# Side-chain replacements in a nanobody directed at CspA

The target was CspA, a cold-shock DNA-binding domain-containing protein from Nitrososphaerota.

Target sequence: MPNFCMILSLYAQLMVYTWCFLRNFNMETGTVKWFNQRKGFGFIEREGEAKDLFVHQTEVEGNIRDGDKVEFDIGESEKGPNATKVKRVE

Starting nanobody (VHH) sequence: QVQLVESGGGLVQAGGSLRLSCTASGRTSSILLIAWFRQAPGKEREFLATVWWDDGRTYYMDSVKGRFTISRDKGKNTVYLQMDSLKPEDTAVYYCTADLEDDYDADYWGQGTQVTVSS

A model of the two together, with the target as the first chain:
Amino acid sequence: MPNFCMILSLYAQLMVYTWCFLRNFNMETGTVKWFNQRKGFGFIEREGEAKDLFVHQTEVEGNIRDGDKVEFDIGESEKGPNATKVKRVE
Amino acid sequence: QVQLVESGGGLVQAGGSLRLSCTASGRTSSILLIAWFRQAPGKEREFLATVWWDDGRTYYMDSVKGRFTISRDKGKNTVYLQMDSLKPEDTAVYYCTADLEDDYDADYWGQGTQVTVSS
Repeated sequence: MPNFCMILSLYAQLMVYTWCFLRNFNMETGTVKWFNQRKGFGFIEREGEAKDLFVHQTEVEGNIRDGDKVEFDIGESEKGPNATKVKRVE
Repeated sequence: QVQLVESGGGLVQAGGSLRLSCTASGRTSSILLIAWFRQAPGKEREFLATVWWDDGRTYYMDSVKGRFTISRDKGKNTVYLQMDSLKPEDTAVYYCTADLEDDYDADYWGQGTQVTVSS
């Protein structure tokens, strides 16, 4: 019955890959590095990431300020990711 | 500590093109990004596009995406806004602005350059 053990191991690995893939499409979190209210944009920093994410006020639900903790989706720009659906968390 | 000067504005017929320049001087090594805004008569200042100084990343508002192209030349301390397929609605004073890495609260703006698009 050795093939049953391999089949179960592959199923378990597939479930882990599926769960990790779905989690990558969920929200991400970060901290507003700064947000310029007059210009209507700013940056979100993320733990473990070298480059900050750009955010424009049209992607912000409500208001954000320097130091706020936020959640968001990752969007795409022409040369790098930007934040979309940004909202402050409590 | 950063001065910005816009140039390249003028009168152009609809469907035409213009390239604006924004030249920075002073503490240009601290520049994080340069952005373009415009202000039409009777309207509030509108963000158009930005370019990051170090790696050349760009961001465009949907209203100008595909028609306007922002770029930079670090050797000349200059950012360009290439405007194609111009419409009378693009008539405005165009401003560049800089944000610095070490002074997030400081706002640096140019004096503006007039762009007029005739039908």

The site lay mainly on the target's β-strands, which presented Trp34, Phe41, Phe43, Phe54 and His56, while loops contributed the charged Arg38, Lys39, Lys51 and Asp52. Residues are numbered sequentially along each chain, without an antibody numbering scheme.

All complexes were modelled, and all binding outcomes were predicted from them rather than measured. Each trial made one replacement in the 119-residue binder and was compared with the parent sequence, the best design up to that point.

## Thr97Tyr

Predicted affinity following Thr97Tyr, in CDR3, turned out lower. The threonine had lain against target Lys39 and hydrogen-bonded to it. The variant could not be placed reliably on the target, so crowding by the much larger ring was only a possible explanation. Thr97 was retained.

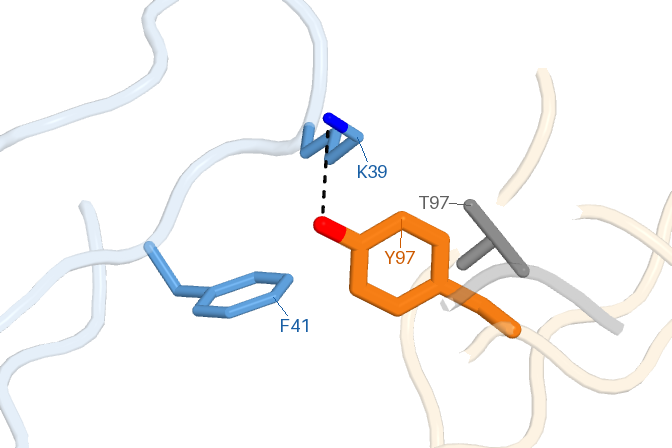
Thr97Tyr, with the old side chain in gray, the new one in orange, and target Lys39 and Phe41 in blue. Each close-up shows one of several predicted models, with close polar atoms joined by dashes; the description keeps to bonds found in a majority of the models.

## Ala35Leu

Ala35Leu, in CDR1, made for a worse binder in the prediction. The alanine methyl group had rested on target Phe41. No dependable complex emerged for leucine, which may have needed more room than the ring allowed, and alanine stayed.

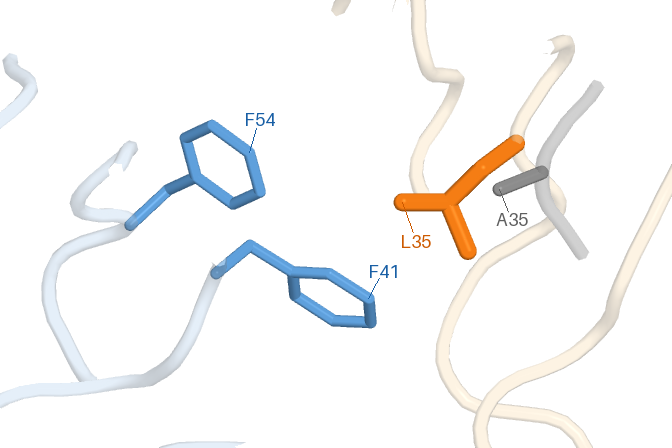
Ala35Leu beside target Phe41 and Phe54.

## Leu33Phe

With Leu33Phe in CDR1, the nanobody was predicted to be a looser partner. Leucine had contacted target Phe41 and Phe43, whereas the variant's placement was uncertain. A rigid ring perhaps fitted these aromatics less well than a branched aliphatic chain. Leucine was kept.

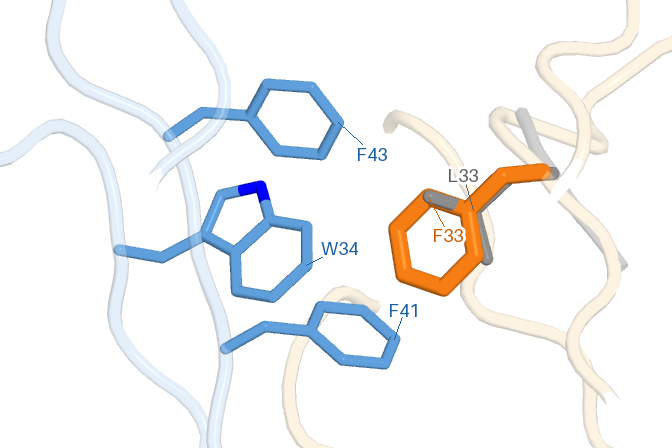
Leu33Phe with target Trp34, Phe41 and Phe43.

## Thr50Tyr

When the binder took on Thr50Tyr in CDR2, the computed result was a loss of binding. Threonine had sat against target Phe54. Tyrosine gave no trustworthy binding geometry, possibly because of its bulk, and was discarded.

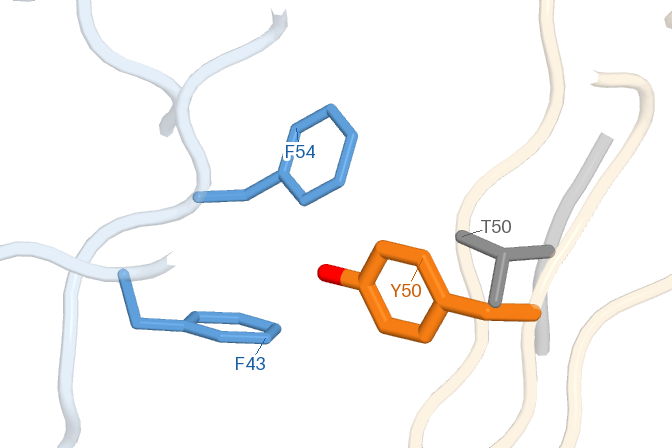
Thr50Tyr near target Phe43 and Phe54.

## Tyr59Asp

The model suggested that Tyr59Asp, in CDR2, hindered recognition. Tyrosine had contacted target Phe54 and Asn82. The new contacts could not be established, but a short carboxylate would plausibly substitute poorly for a ring beside phenylalanine. The starting design remained the parent sequence.

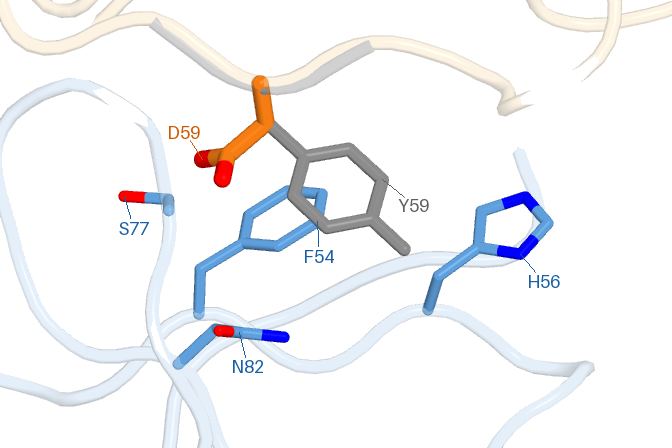
Tyr59Asp laid onto the earlier design's pose, with target Phe54, His56, Ser77 and Asn82.

## Trp52Arg

Following Trp52Arg in CDR2, the target was predicted to be bound better than by the parent sequence. Tryptophan had touched target Phe43 and Phe54. Arginine kept the Phe43 contact and hydrogen-bonded to the backbone of target Asp52. Elsewhere, binder Asp54 gained a salt bridge with target Lys51, and binder Arg57 met target Pro81.

Arginine probably suited this border between aromatic and polar surface because it combines an aliphatic stem with a tip that donates hydrogen bonds. The replacement was carried forward.

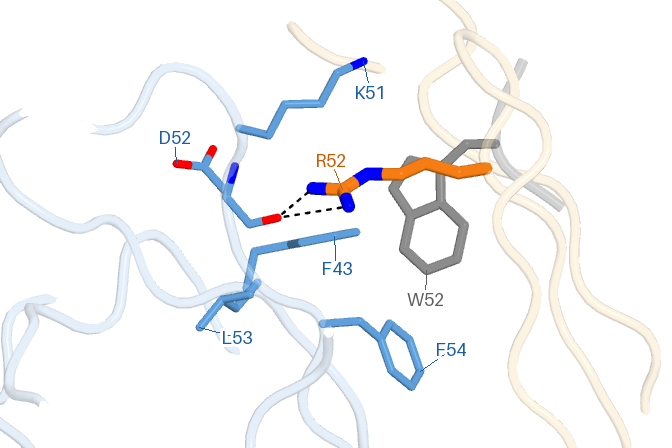
Trp52Arg with target Phe43, Lys51, Asp52 and Phe54.

## Asp99Ile

Computed affinity following Asp99Ile, in CDR3, turned out far higher. Aspartate had touched target Trp34 and formed a salt bridge with Lys39, whereas isoleucine nestled against target Trp34, Asn36 and Lys39. The likely benefit was that a hydrophobic group next to the indole avoided the cost of desolvating a carboxylate, outweighing the lost ion pair.

Other contacts shifted too. Binder Leu33 reached target Trp34, while binder Leu32 left target Phe43. The hydrogen bond to the target Asp52 backbone passed from binder Arg52 to Arg57. That arginine also approached the like-charged target Lys51, which lost its salt bridge with binder Asp54. Ile99 entered the parent sequence.

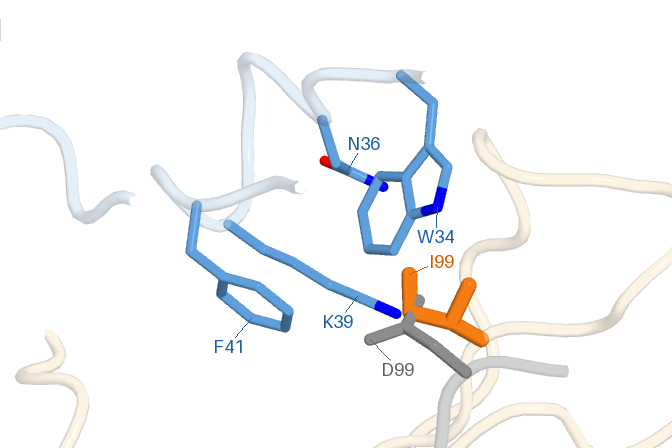
Asp99Ile among target Trp34, Asn36, Lys39 and Phe41.

## Ile99Thr

With Ile99Thr, the target was expected to find the nanobody a looser partner. Threonine still touched target Trp34 but no longer reached Asn36 or Lys39. Among other shifts, binder Tyr59 exchanged target Phe43 for His56. Being uncharged and β-branched was apparently not enough to match the larger nonpolar surface of isoleucine, which was retained.

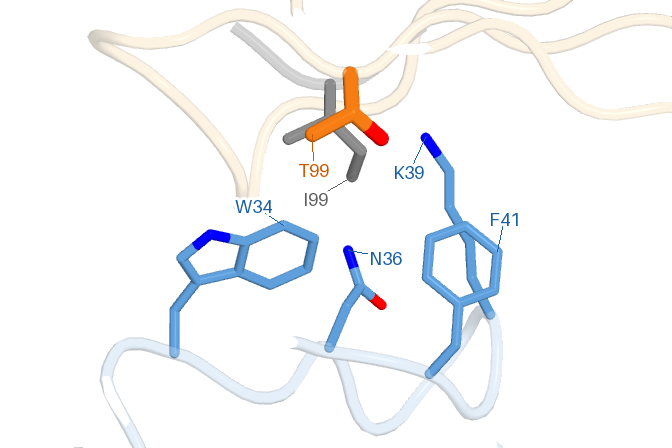
Ile99Thr among target Trp34, Asn36, Lys39 and Phe41.

## Tyr104Asp

Taking on Tyr104Asp in CDR3 brought a predicted loss of binding. The backbone hydrogen bond to target Asn36 survived, but contact with target Trp34 disappeared and the carboxylate lay near target Asp66. Lost ring contact and charge repulsion could both have contributed. Binder Arg52 also gained a salt bridge with target Asp52 while approaching the positive target Lys33. The replacement was dropped.

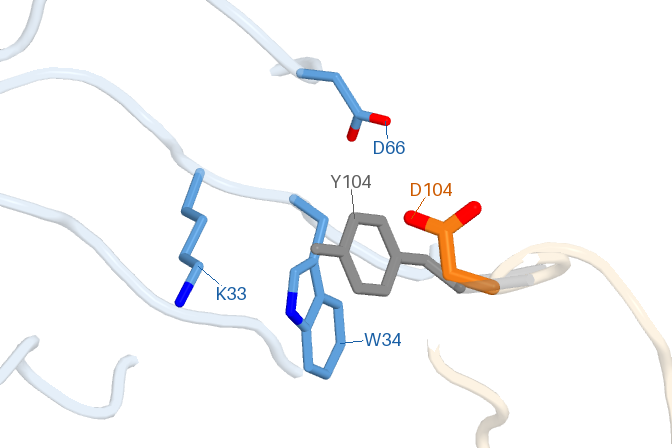
Tyr104Asp with target Lys33, Trp34 and Asp66.

## Tyr104His

The model suggested that Tyr104His had little effect on recognition. Histidine preserved both the contact with target Trp34 and the backbone hydrogen bond to target Asn36. Taken with the aspartate result, this implied that a ring was useful here but need not be a phenol. The parent sequence kept tyrosine.

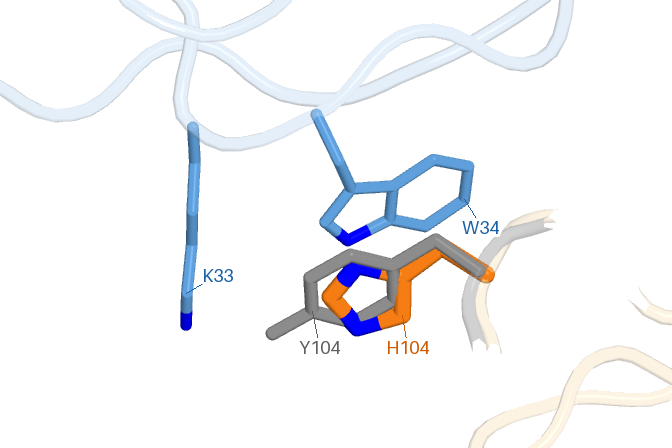
Tyr104His beside target Lys33 and Trp34.

## Asp105Tyr

Following Asp105Tyr in CDR3, the target was predicted to be bound about as well as by the parent sequence. Asp105 had made a backbone hydrogen bond to target Arg38. Tyrosine instead lay against target Phe35 and Asn36, and hydrogen-bonded to the Phe35 backbone and to target Asp66. The contacts did not explain why these additions brought no gain, and aspartate remained.

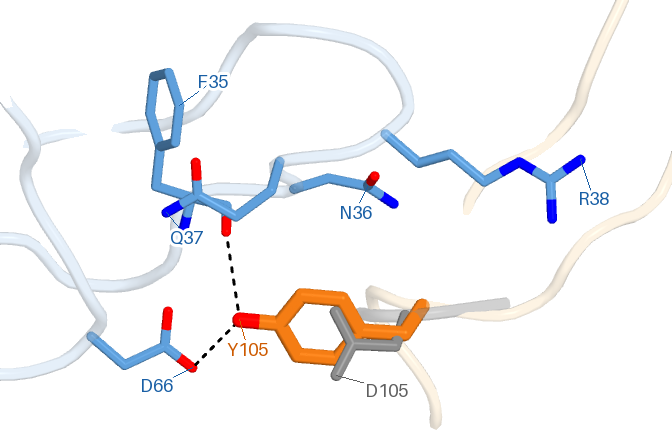
Asp105Tyr with target Phe35, Asn36, Arg38 and Asp66.

## Ala106Ser

Predicted affinity following Ala106Ser, in CDR3, was essentially unchanged. Both residues hydrogen-bonded to target Lys39 through the backbone, an interaction that presumably depended little on the side chain. Binder Asp105 gained a salt bridge with target Arg38 without evident benefit. Serine was not adopted.

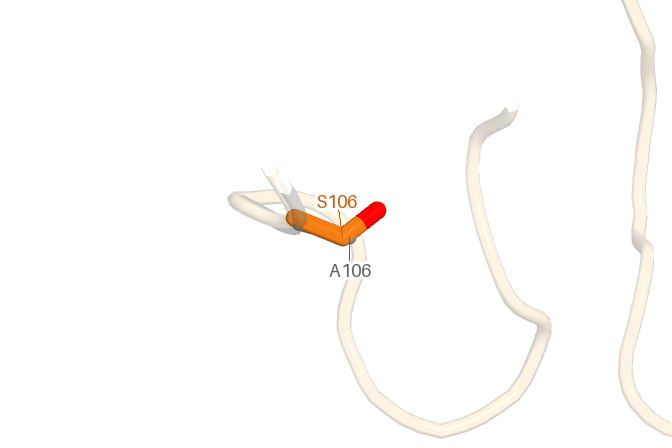
Ala106Ser, with no target residue close enough to be drawn.

## Arg57Phe

Arg57Phe, in CDR2, made for a better binder in the model. Arginine had hydrogen-bonded to the target Asp52 backbone but lain against the positive target Lys51. Phenylalanine instead contacted target Phe54, Ser77 and Gly80. Binder Arg52 recovered its hydrogen bond to the target Asp52 backbone, and target Lys51 regained its salt bridge with binder Asp54 and touched binder Asp55. Binder Tyr59 lost contact with target Phe43.

Relief of repulsion, new nonpolar contact and the restored polar interactions may all have helped, although the trial could not separate them. Phe57 was carried forward.

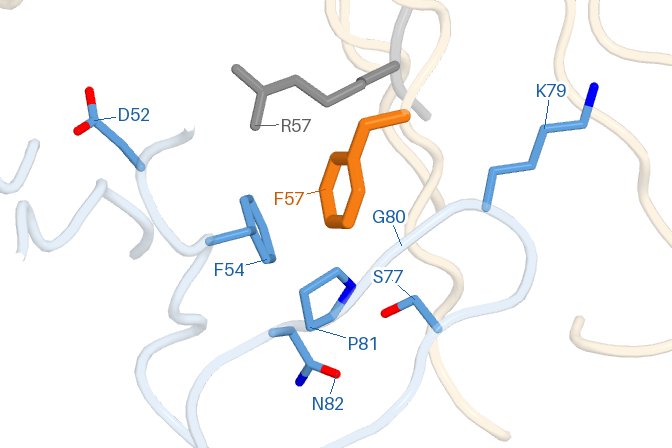
Arg57Phe with target Asp52, Phe54, Ser77 and Gly80.

## Tyr59Ile

With Tyr59Ile, the nanobody was computed to be a looser partner. Tyrosine had spanned target Phe54, His56 and Asn82, of which isoleucine reached only Phe54. Binder Leu33 and Arg52 also lost target Phe43, and binder Thr50 lost target Phe54, although binder Ile99 gained target Asn36. Since both a charged and an aliphatic substitute fared worse, the reach and flat shape of tyrosine seemed to matter, and it was kept.

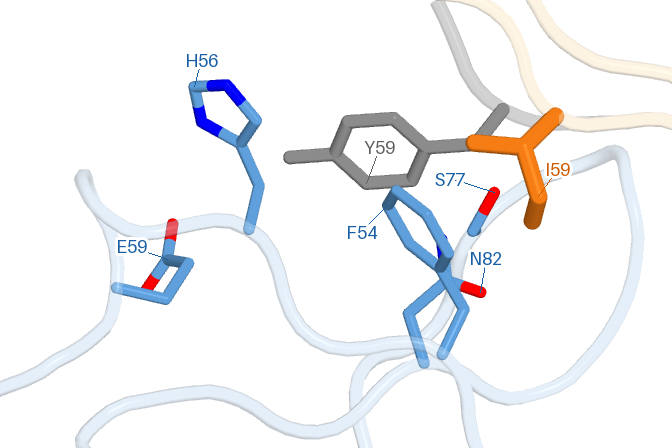
Tyr59Ile with target Phe54, His56 and Asn82.

## Ala106Gly

When the binder took on Ala106Gly, predicted binding hardly changed. In this parent sequence alanine only grazed target Arg38 and Lys39, and glycine only brushed Lys39. Binder Asp107 lost its salt bridge with target Arg38 at no apparent cost. As with serine, the choice among small residues seemed unimportant, and alanine stayed.

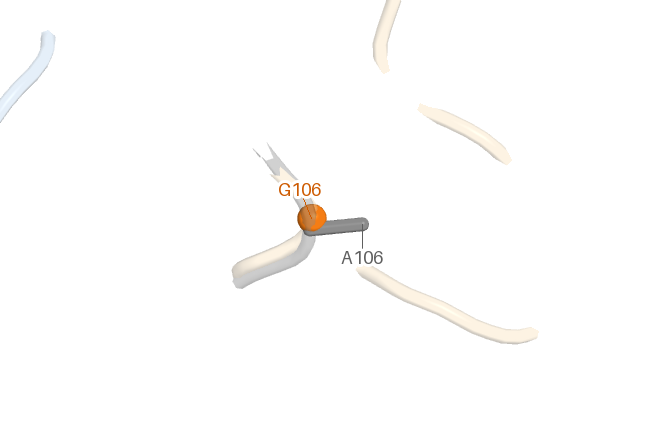
Ala106Gly, with no target residue near enough to be shown.

## Leu100Phe

The model suggested that Leu100Phe, in CDR3, left recognition about the same. Neither side chain made persistent contact with the target, which probably accounted for the tolerance. Leucine was retained.

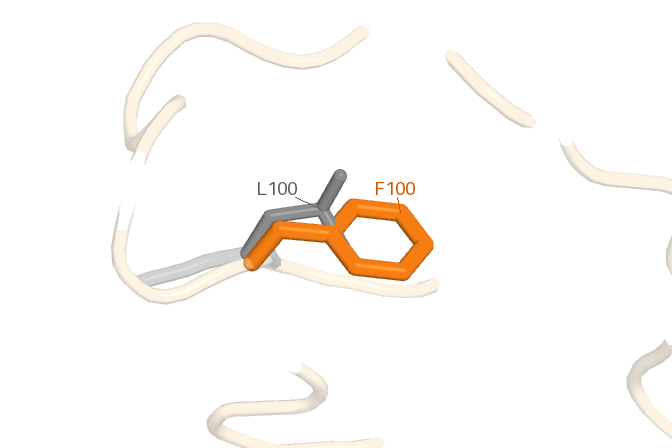
Leu100Phe, with no target residue within drawing distance.

## The resulting design and the preferences of the target

The best design combined Trp52Arg, Arg57Phe and Asp99Ile. It was predicted to bind far better than the starting nanobody, and its interface was modelled with confidence.

Final sequence: QVQLVESGGGLVQAGGSLRLSCTASGRTSSILLIAWFRQAPGKEREFLATVRWDDGFTYYMDSVKGRFTISRDKGKNTVYLQMDSLKPEDTAVYYCTAILEDDYDADYWGQGTQVTVSS

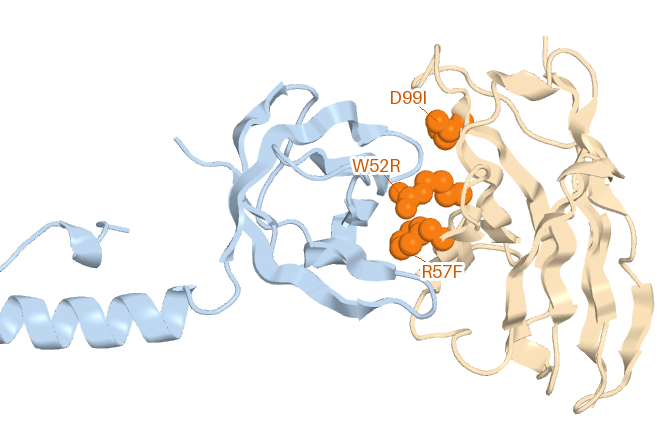
The whole final complex, with the target in pale blue, the binder in pale orange, and the Trp52Arg, Arg57Phe and Asp99Ile side chains as orange spheres.

The predictions favored a binder that covered the target's aromatic face with well-fitted, largely nonpolar side chains. Target Trp34 was best served by isoleucine at binder position 99, which gave the largest gain, and by a tyrosine or histidine ring at 104. Around target Phe54, the preferred binder residues were the aromatic Phe57 and Tyr59. At the polar margin, the favored arrangement had binder Arg52 donating a hydrogen bond to the target backbone, with binder Asp54 and Asp55 paired with target Lys51.

Binder Leu33, Ala35, Thr50 and Thr97 were best left as they were, since the one larger residue tried at each fared worse. The binder's framework residues Phe37, Phe47, Met61 and Trp109 also lined the interface but went untested, while positions 100, 105 and 106 tolerated the replacements tried without gain. The predictions argued against adding bulk at the compact contacts, shortening binder Ile99 or Tyr59, placing aspartate at binder positions 59, 99 or 104, and leaving a positive side chain against target Lys51.